# Mutating an antibody against a Mor domain protein

The target was a Mor transcription activator domain-containing protein from Gluconobacter.

Target sequence: MAAVPESLACLLDSVDEDIVLAFIEGTQGQRISVPKQAEGSRLAAVYGLEIARALCRAWGGDKYVVPSCRWWRAKKYADKGLPVSDIAGRLGITRGSTYELLNRSGATLSSSRRQWQDDRQTSLF

Starting antibody Fv, numbered sequentially along its heavy (H:) and light (L:) chains: VH: EVQLVESGGGVVQPGRSLRLSCAASEFTFSDYIMHWVRQAPGKGLEWVALITSDGSNKYYADSVKGRFTISRDNSKNTLYLQMNSLRAEDTAVYYCARDSGTLKDTEWGMDVWGQGTTVTVSS VL: EIVMTQSPAFMSATPGDKVNISCKASQDIQEMLNWYQQKPGEAAIFIIQEATTLLPGISPRFSGSGYGTDFTLTINNIESEDAAYYFCLQEYLIPLTFGGGTKVEIK

Every structure and binding outcome here was computed rather than measured.

## L:tyrosine 92 to serine

The starting design served as our first reference. Its L:Tyr92 lay against the target's Pro35 and Gln37 and hydrogen-bonded to the target backbone at Lys36 and Arg42. After mutation to serine, the binder showed a predicted loss in affinity. The candidate could not be placed confidently, so we can only infer that the ring's packing was missed.

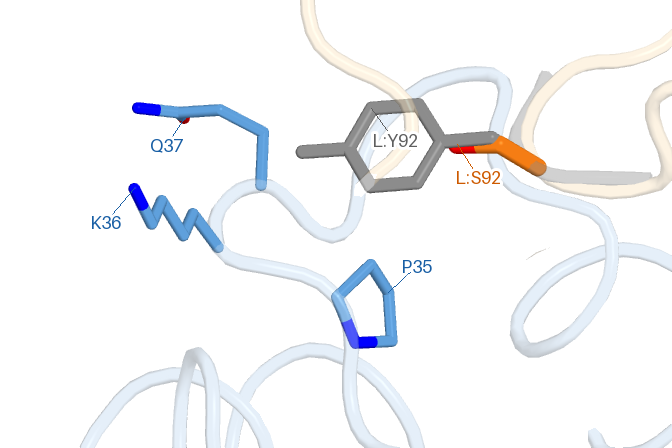
L:tyrosine 92 to serine, with the old side chain gray, the new one orange, and target Pro35, Lys36 and Gln37 blue. Dashes in these pictures mark polar contacts in a single prediction; the text goes by what most predictions agree on, which may be fewer bonds.

## H:glycine 101 to aspartate

H:Gly101, in the third heavy-chain loop, had no steady target contact. The modeled complex suggested that aspartate here loosened binding. It only grazed the target's Gln30 and Tyr47, while H:Trp108 lost its packing against target Val46, perhaps because the loop shifted.

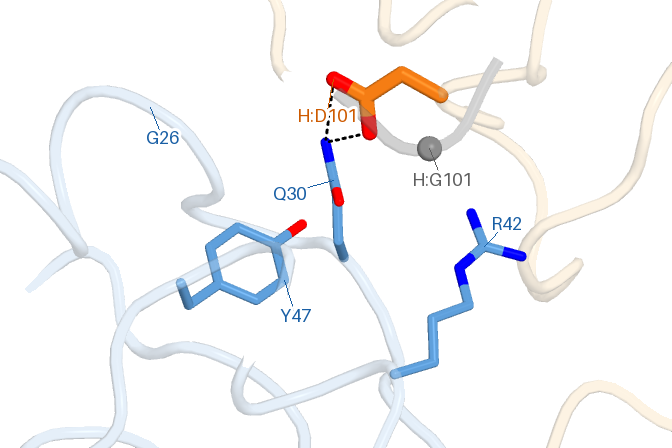
H:glycine 101 to aspartate, with target Gly26, Gln30, Arg42 and Tyr47.

## H:leucine 103 to arginine

Further along that loop, H:Leu103 hydrogen-bonded through its backbone to target Gln30. Computed against the reference, arginine came out positive for binding and was carried forward. It kept that bond and added packing on target Gly26, plausibly thanks to its longer reach.

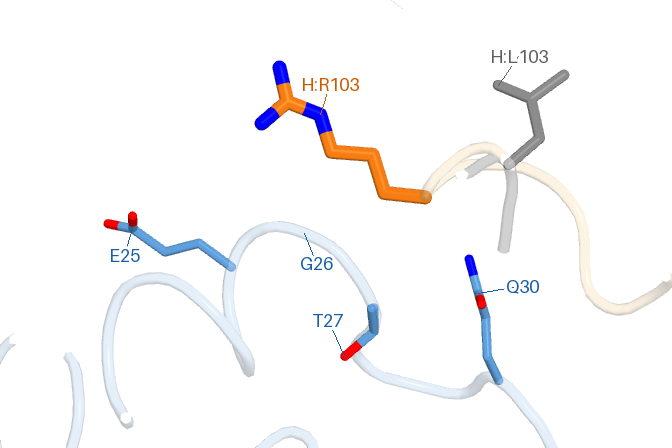
H:leucine 103 to arginine, with target Glu25, Gly26, Thr27 and Gln30.

## L:glutamine 30 to glycine

In the first light-chain loop, L:Gln30 hydrogen-bonded to the target backbone at Val34 and Lys36 and rested on Pro35 between them. After mutation to glycine, predicted affinity fell far below the reference. No reliable pose emerged, but glycine has no side chain to make those bonds, which probably mattered.

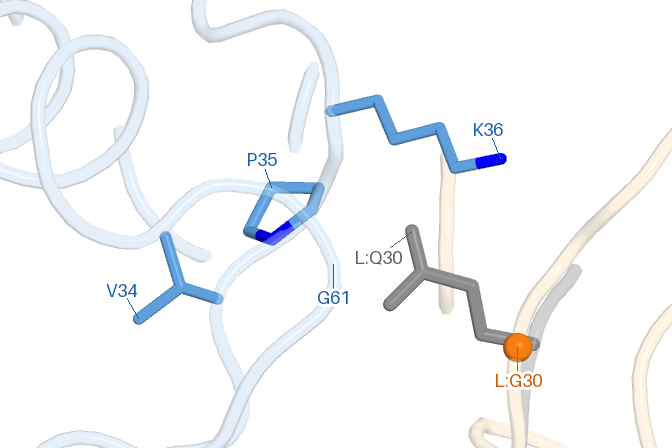
L:glutamine 30 to glycine, with target Val34, Pro35, Lys36 and Gly61.

## H:tryptophan 108 to leucine

Back in the third heavy-chain loop, H:Trp108 leaned on target Arg42. The model suggested that leucine weakened binding relative to the reference. Leucine still touched that arginine, but a broad aromatic face likely suits its flat, positively charged group better.

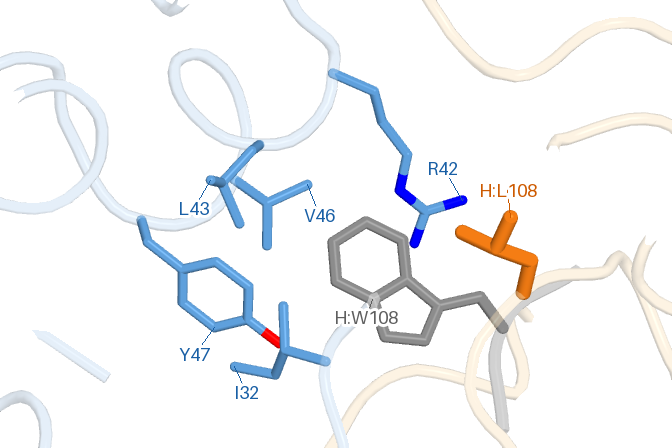
H:tryptophan 108 to leucine, with target Ile32, Arg42, Leu43, Val46 and Tyr47.

## L:isoleucine 94 to phenylalanine

L:Ile94, in the third light-chain loop, shared a backbone-to-backbone hydrogen bond with target Gly40 and touched target Ala45. The computed outcome for phenylalanine was positive for binding, and this candidate became the reference.

Those contacts survived, and the ring also covered target Ser41 and Arg42, a likely source of the gain. The heavy chain adjusted too. H:Asn57 bonded to the backbone of target Ala45, H:Arg103 left target Gly26 and Gln30 to bond with Val46 and Tyr47, and H:Ile33 lost contact with target Val46.

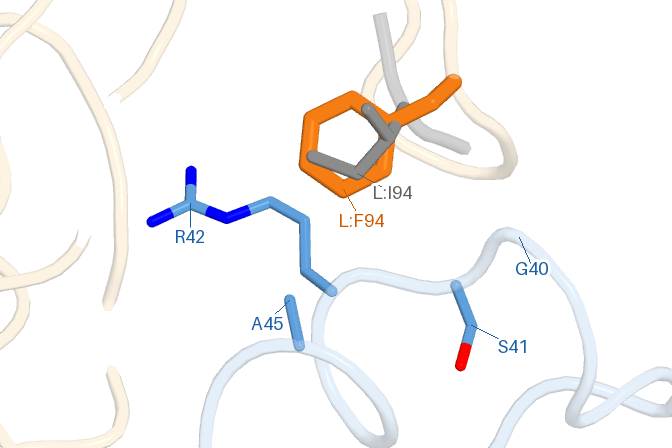
L:isoleucine 94 to phenylalanine, with target Gly40, Ser41, Arg42 and Ala45.

## L:tyrosine 92 to glutamate

L:Tyr92 now rested on target Pro35 and bonded to the backbone of target Lys36. After mutation to glutamate, the binder showed a large predicted loss in affinity. Its pose was uncertain, as with serine. Neither replacement offers an aromatic face to the proline, which may explain both results.

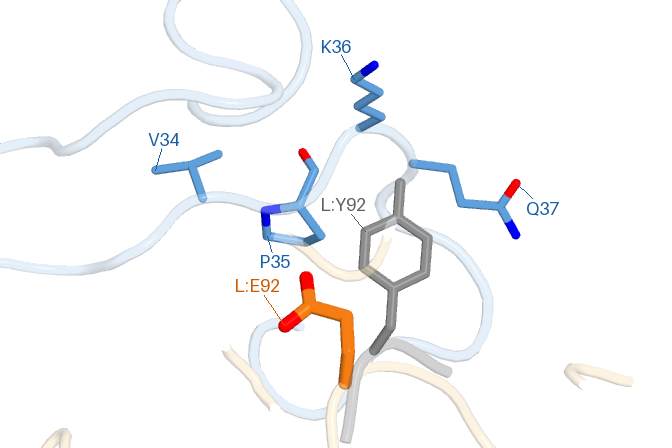
L:tyrosine 92 to glutamate, with target Val34, Pro35, Lys36 and Gln37.

## H:glutamate 107 to isoleucine

H:Glu107 made no lasting contact with the target. The modeled complex suggested that isoleucine left binding about the same, and the reference stood. Isoleucine found no partner either, so the target was presumably indifferent to this exchange of charge for hydrophobic bulk.

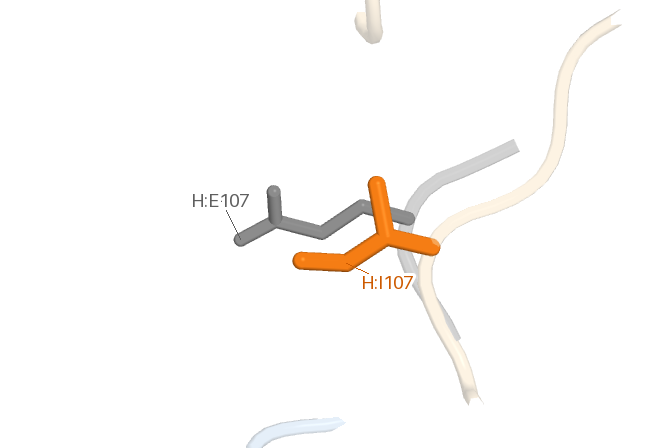
H:glutamate 107 to isoleucine, with no target residue near enough to draw.

## H:lysine 104 to phenylalanine

H:Lys104 used its backbone to bond with target Gln30. Computed against the reference, phenylalanine was flat for binding and was not kept. It preserved the bond and touched target Gly26, while H:Thr106 gained bonds to target Gln30. However, H:Arg103, L:Gln30 and L:Glu50 lost hydrogen bonding, so the changes may have canceled.

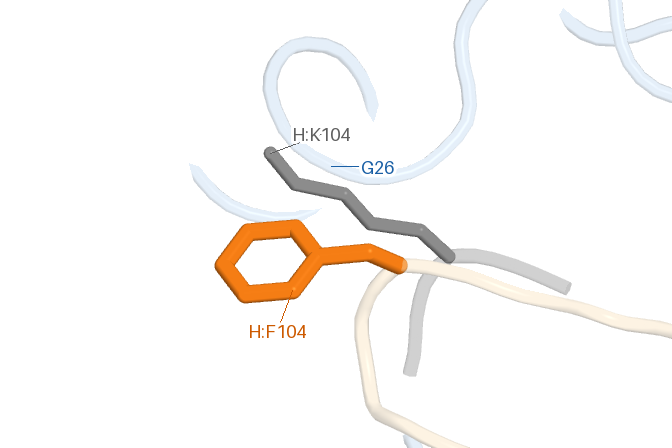
H:lysine 104 to phenylalanine, with target Gly26.

## H:glycine 101 to phenylalanine

H:Gly101 still lacked a steady partner. After mutation to phenylalanine, predicted affinity was on par with the reference, so glycine stayed. The ring settled against target Val46 and Tyr47, but the backbone of H:Arg103 lost its bond to that tyrosine, possibly offsetting the new packing.

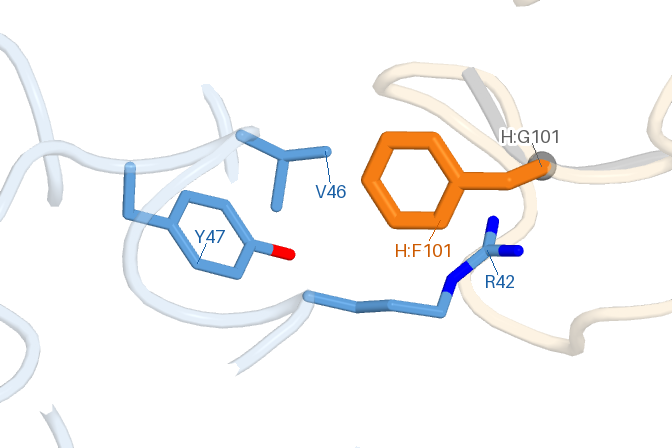
H:glycine 101 to phenylalanine, with target Arg42, Val46 and Tyr47.

## H:threonine 106 to isoleucine

H:Thr106 met a target strand, bonding to the backbone of Arg31 and touching Ile32. The model suggested that isoleucine left binding essentially unchanged, and threonine stayed. Isoleucine contacted target Thr27, Gln30, Ile32 and Tyr47, and H:Thr52 reached target Ala45. Wider packing apparently compensated for the missing hydroxyl.

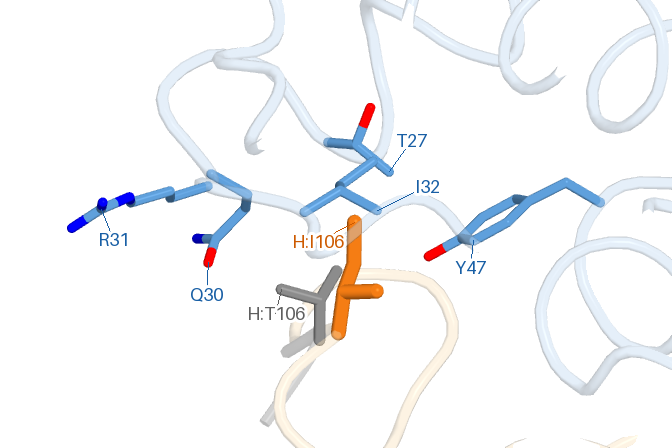
H:threonine 106 to isoleucine, with target Thr27, Gln30, Arg31, Ile32 and Tyr47.

## L:phenylalanine 94 to glutamine

L:Phe94 covered target Ser41, Arg42 and Ala45 and shared a backbone bond with target Gly40. The computed outcome for glutamine was negative for binding. The bond remained, but glutamine packed only against that glycine. Although contacts elsewhere also came and went, losing the ring's broad surface seems the simplest explanation.

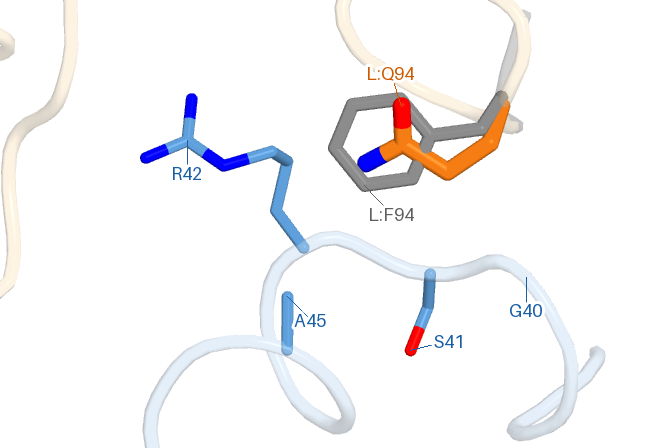
L:phenylalanine 94 to glutamine, with target Gly40, Ser41, Arg42 and Ala45.

## H:glycine 109 to glutamine

H:Gly109 only brushed target Arg42. After mutation to glutamine, predicted affinity dropped steeply from the reference. Glutamine made equally faint contact, and L:Phe94 added packing on target Gly40, but H:Arg103 and H:Thr106 lost their bonds to target Val46, Tyr47 and Arg31. The loop's shape may depend on glycine's small size or flexibility.

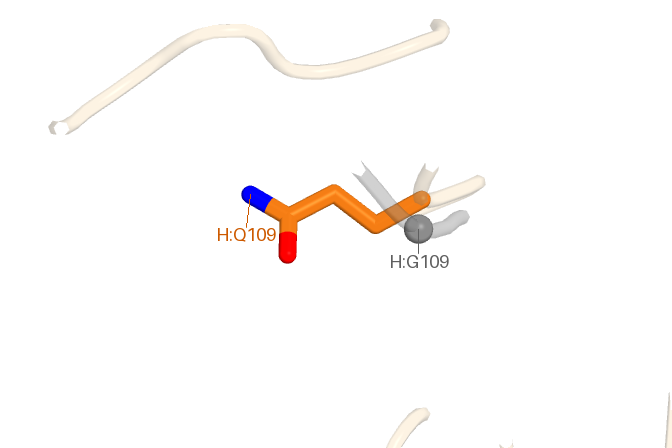
H:glycine 109 to glutamine, with no target residue near enough to draw.

## H:arginine 103 to leucine

H:Arg103 bonded to the backbone of target Val46 and held target Tyr47 through packing and its own backbone. The modeled complex suggested that returning to leucine loosened binding. Only the packing remained. Arginine can donate hydrogen bonds to backbone carbonyls and leucine's side chain cannot, which probably favored arginine beside this helix.

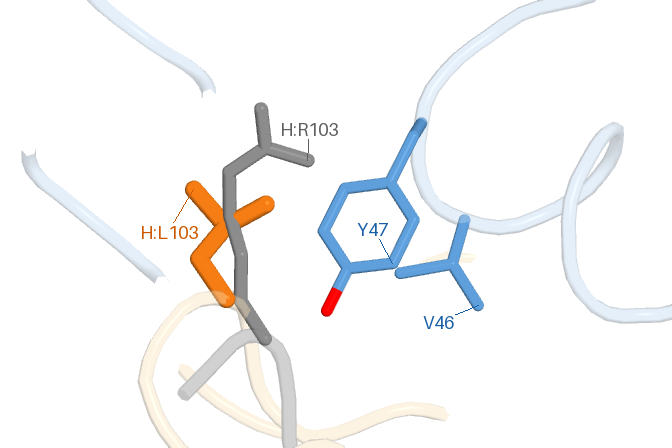
H:arginine 103 to leucine, with target Val46 and Tyr47.

## L:glutamine 30 to aspartate

L:Gln30 still bonded to the target backbone at Val34 and Lys36. Computed against the reference, aspartate was strongly negative for binding. There was no trustworthy pose to inspect, but aspartate, like glycine, lacks glutamine's reach and side-chain hydrogen-bond donor, a plausible common cause.

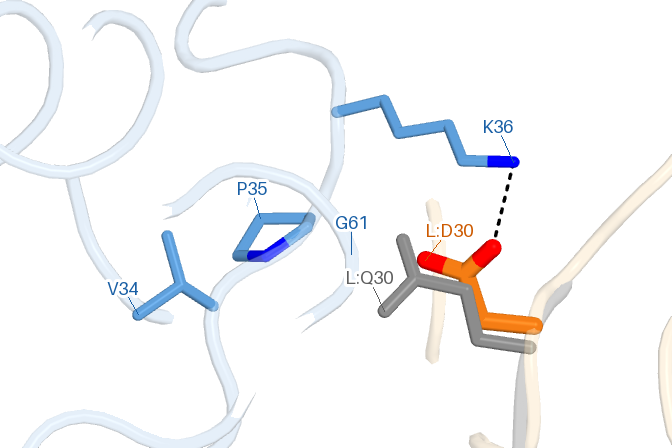
L:glutamine 30 to aspartate, with target Val34, Pro35, Lys36 and Gly61.

## H:aspartate 105 to asparagine

H:Asp105 made only glancing contact with target Gln30. After mutation to asparagine, the binder showed a predicted gain in affinity and became the reference.

Asparagine itself hardly touched that glutamine, but neighboring H:Thr106 gained hydrogen bonds to it and packing on target Thr27. Meanwhile, L:Glu31 and L:Glu50 lost their salt bridges to target Lys63. Removing the charge may have helped indirectly, by letting the loop settle.

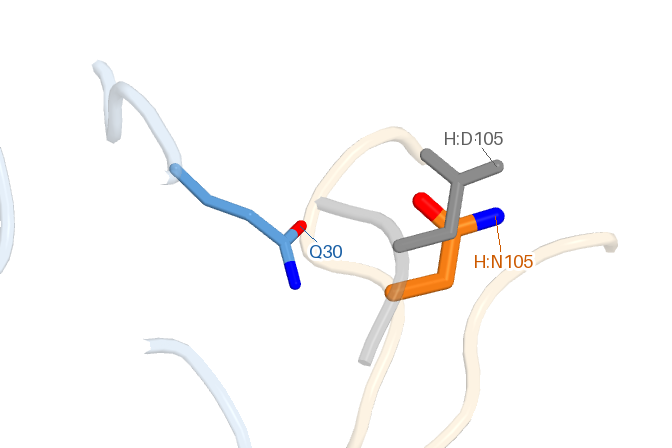
H:aspartate 105 to asparagine, with target Gln30.

## H:Arg103, H:Asn105 and L:Phe94 together

That brought us to the best design, which combined H:leucine 103 to arginine, L:isoleucine 94 to phenylalanine and H:aspartate 105 to asparagine. It was predicted to bind far better than the start, with a confidently modeled interface.

Final sequence: VH: EVQLVESGGGVVQPGRSLRLSCAASEFTFSDYIMHWVRQAPGKGLEWVALITSDGSNKYYADSVKGRFTISRDNSKNTLYLQMNSLRAEDTAVYYCARDSGTRKNTEWGMDVWGQGTTVTVSS VL: EIVMTQSPAFMSATPGDKVNISCKASQDIQEMLNWYQQKPGEAAIFIIQEATTLLPGISPRFSGSGYGTDFTLTINNIESEDAAYYFCLQEYLFPLTFGGGTKVEIK

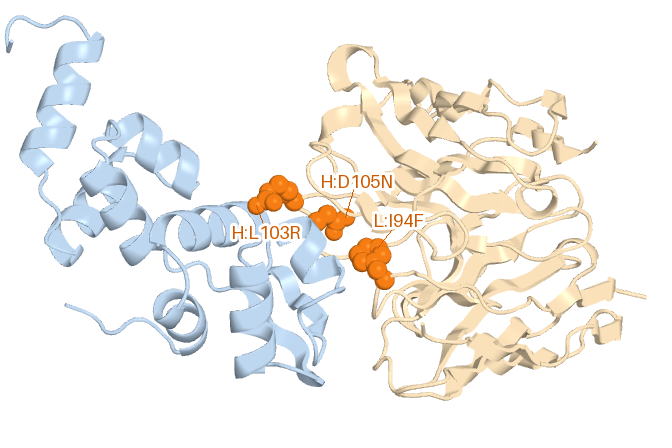
The final complex, with the target pale blue, the binder pale orange and the mutated side chains as orange spheres.

So what did this target want? The predictions favored aromatic side chains at L:Tyr92, against target Pro35, and at L:Phe94 and H:Trp108, around target Arg42. They favored long hydrogen-bond donors at L:Gln30 and H:Arg103, reaching the target backbone at Val34 and Val46. They also preferred neutral H:Asn105 and tiny H:Gly109, probably for the shape of the loop that met target Gln30.

Other contacts went untested. H:Asp99 and L:Glu91 formed salt bridges with target Arg42, L:Glu31 and L:Glu50 bonded to target Ser33, and L:Met32 lay along target Ser33 to Pro35.

The predictions argued most strongly against glycine or aspartate in place of L:Gln30, glutamate in place of L:Tyr92, and glutamine's bulk at H:Gly109. They also disfavored giving up those aromatic rings or putting an acid at H:Gly101. Extra hydrophobic bulk at H:Gly101, H:Lys104 or H:Thr106 brought no predicted gain, so new packing is best weighed against the hydrogen bonds it displaces.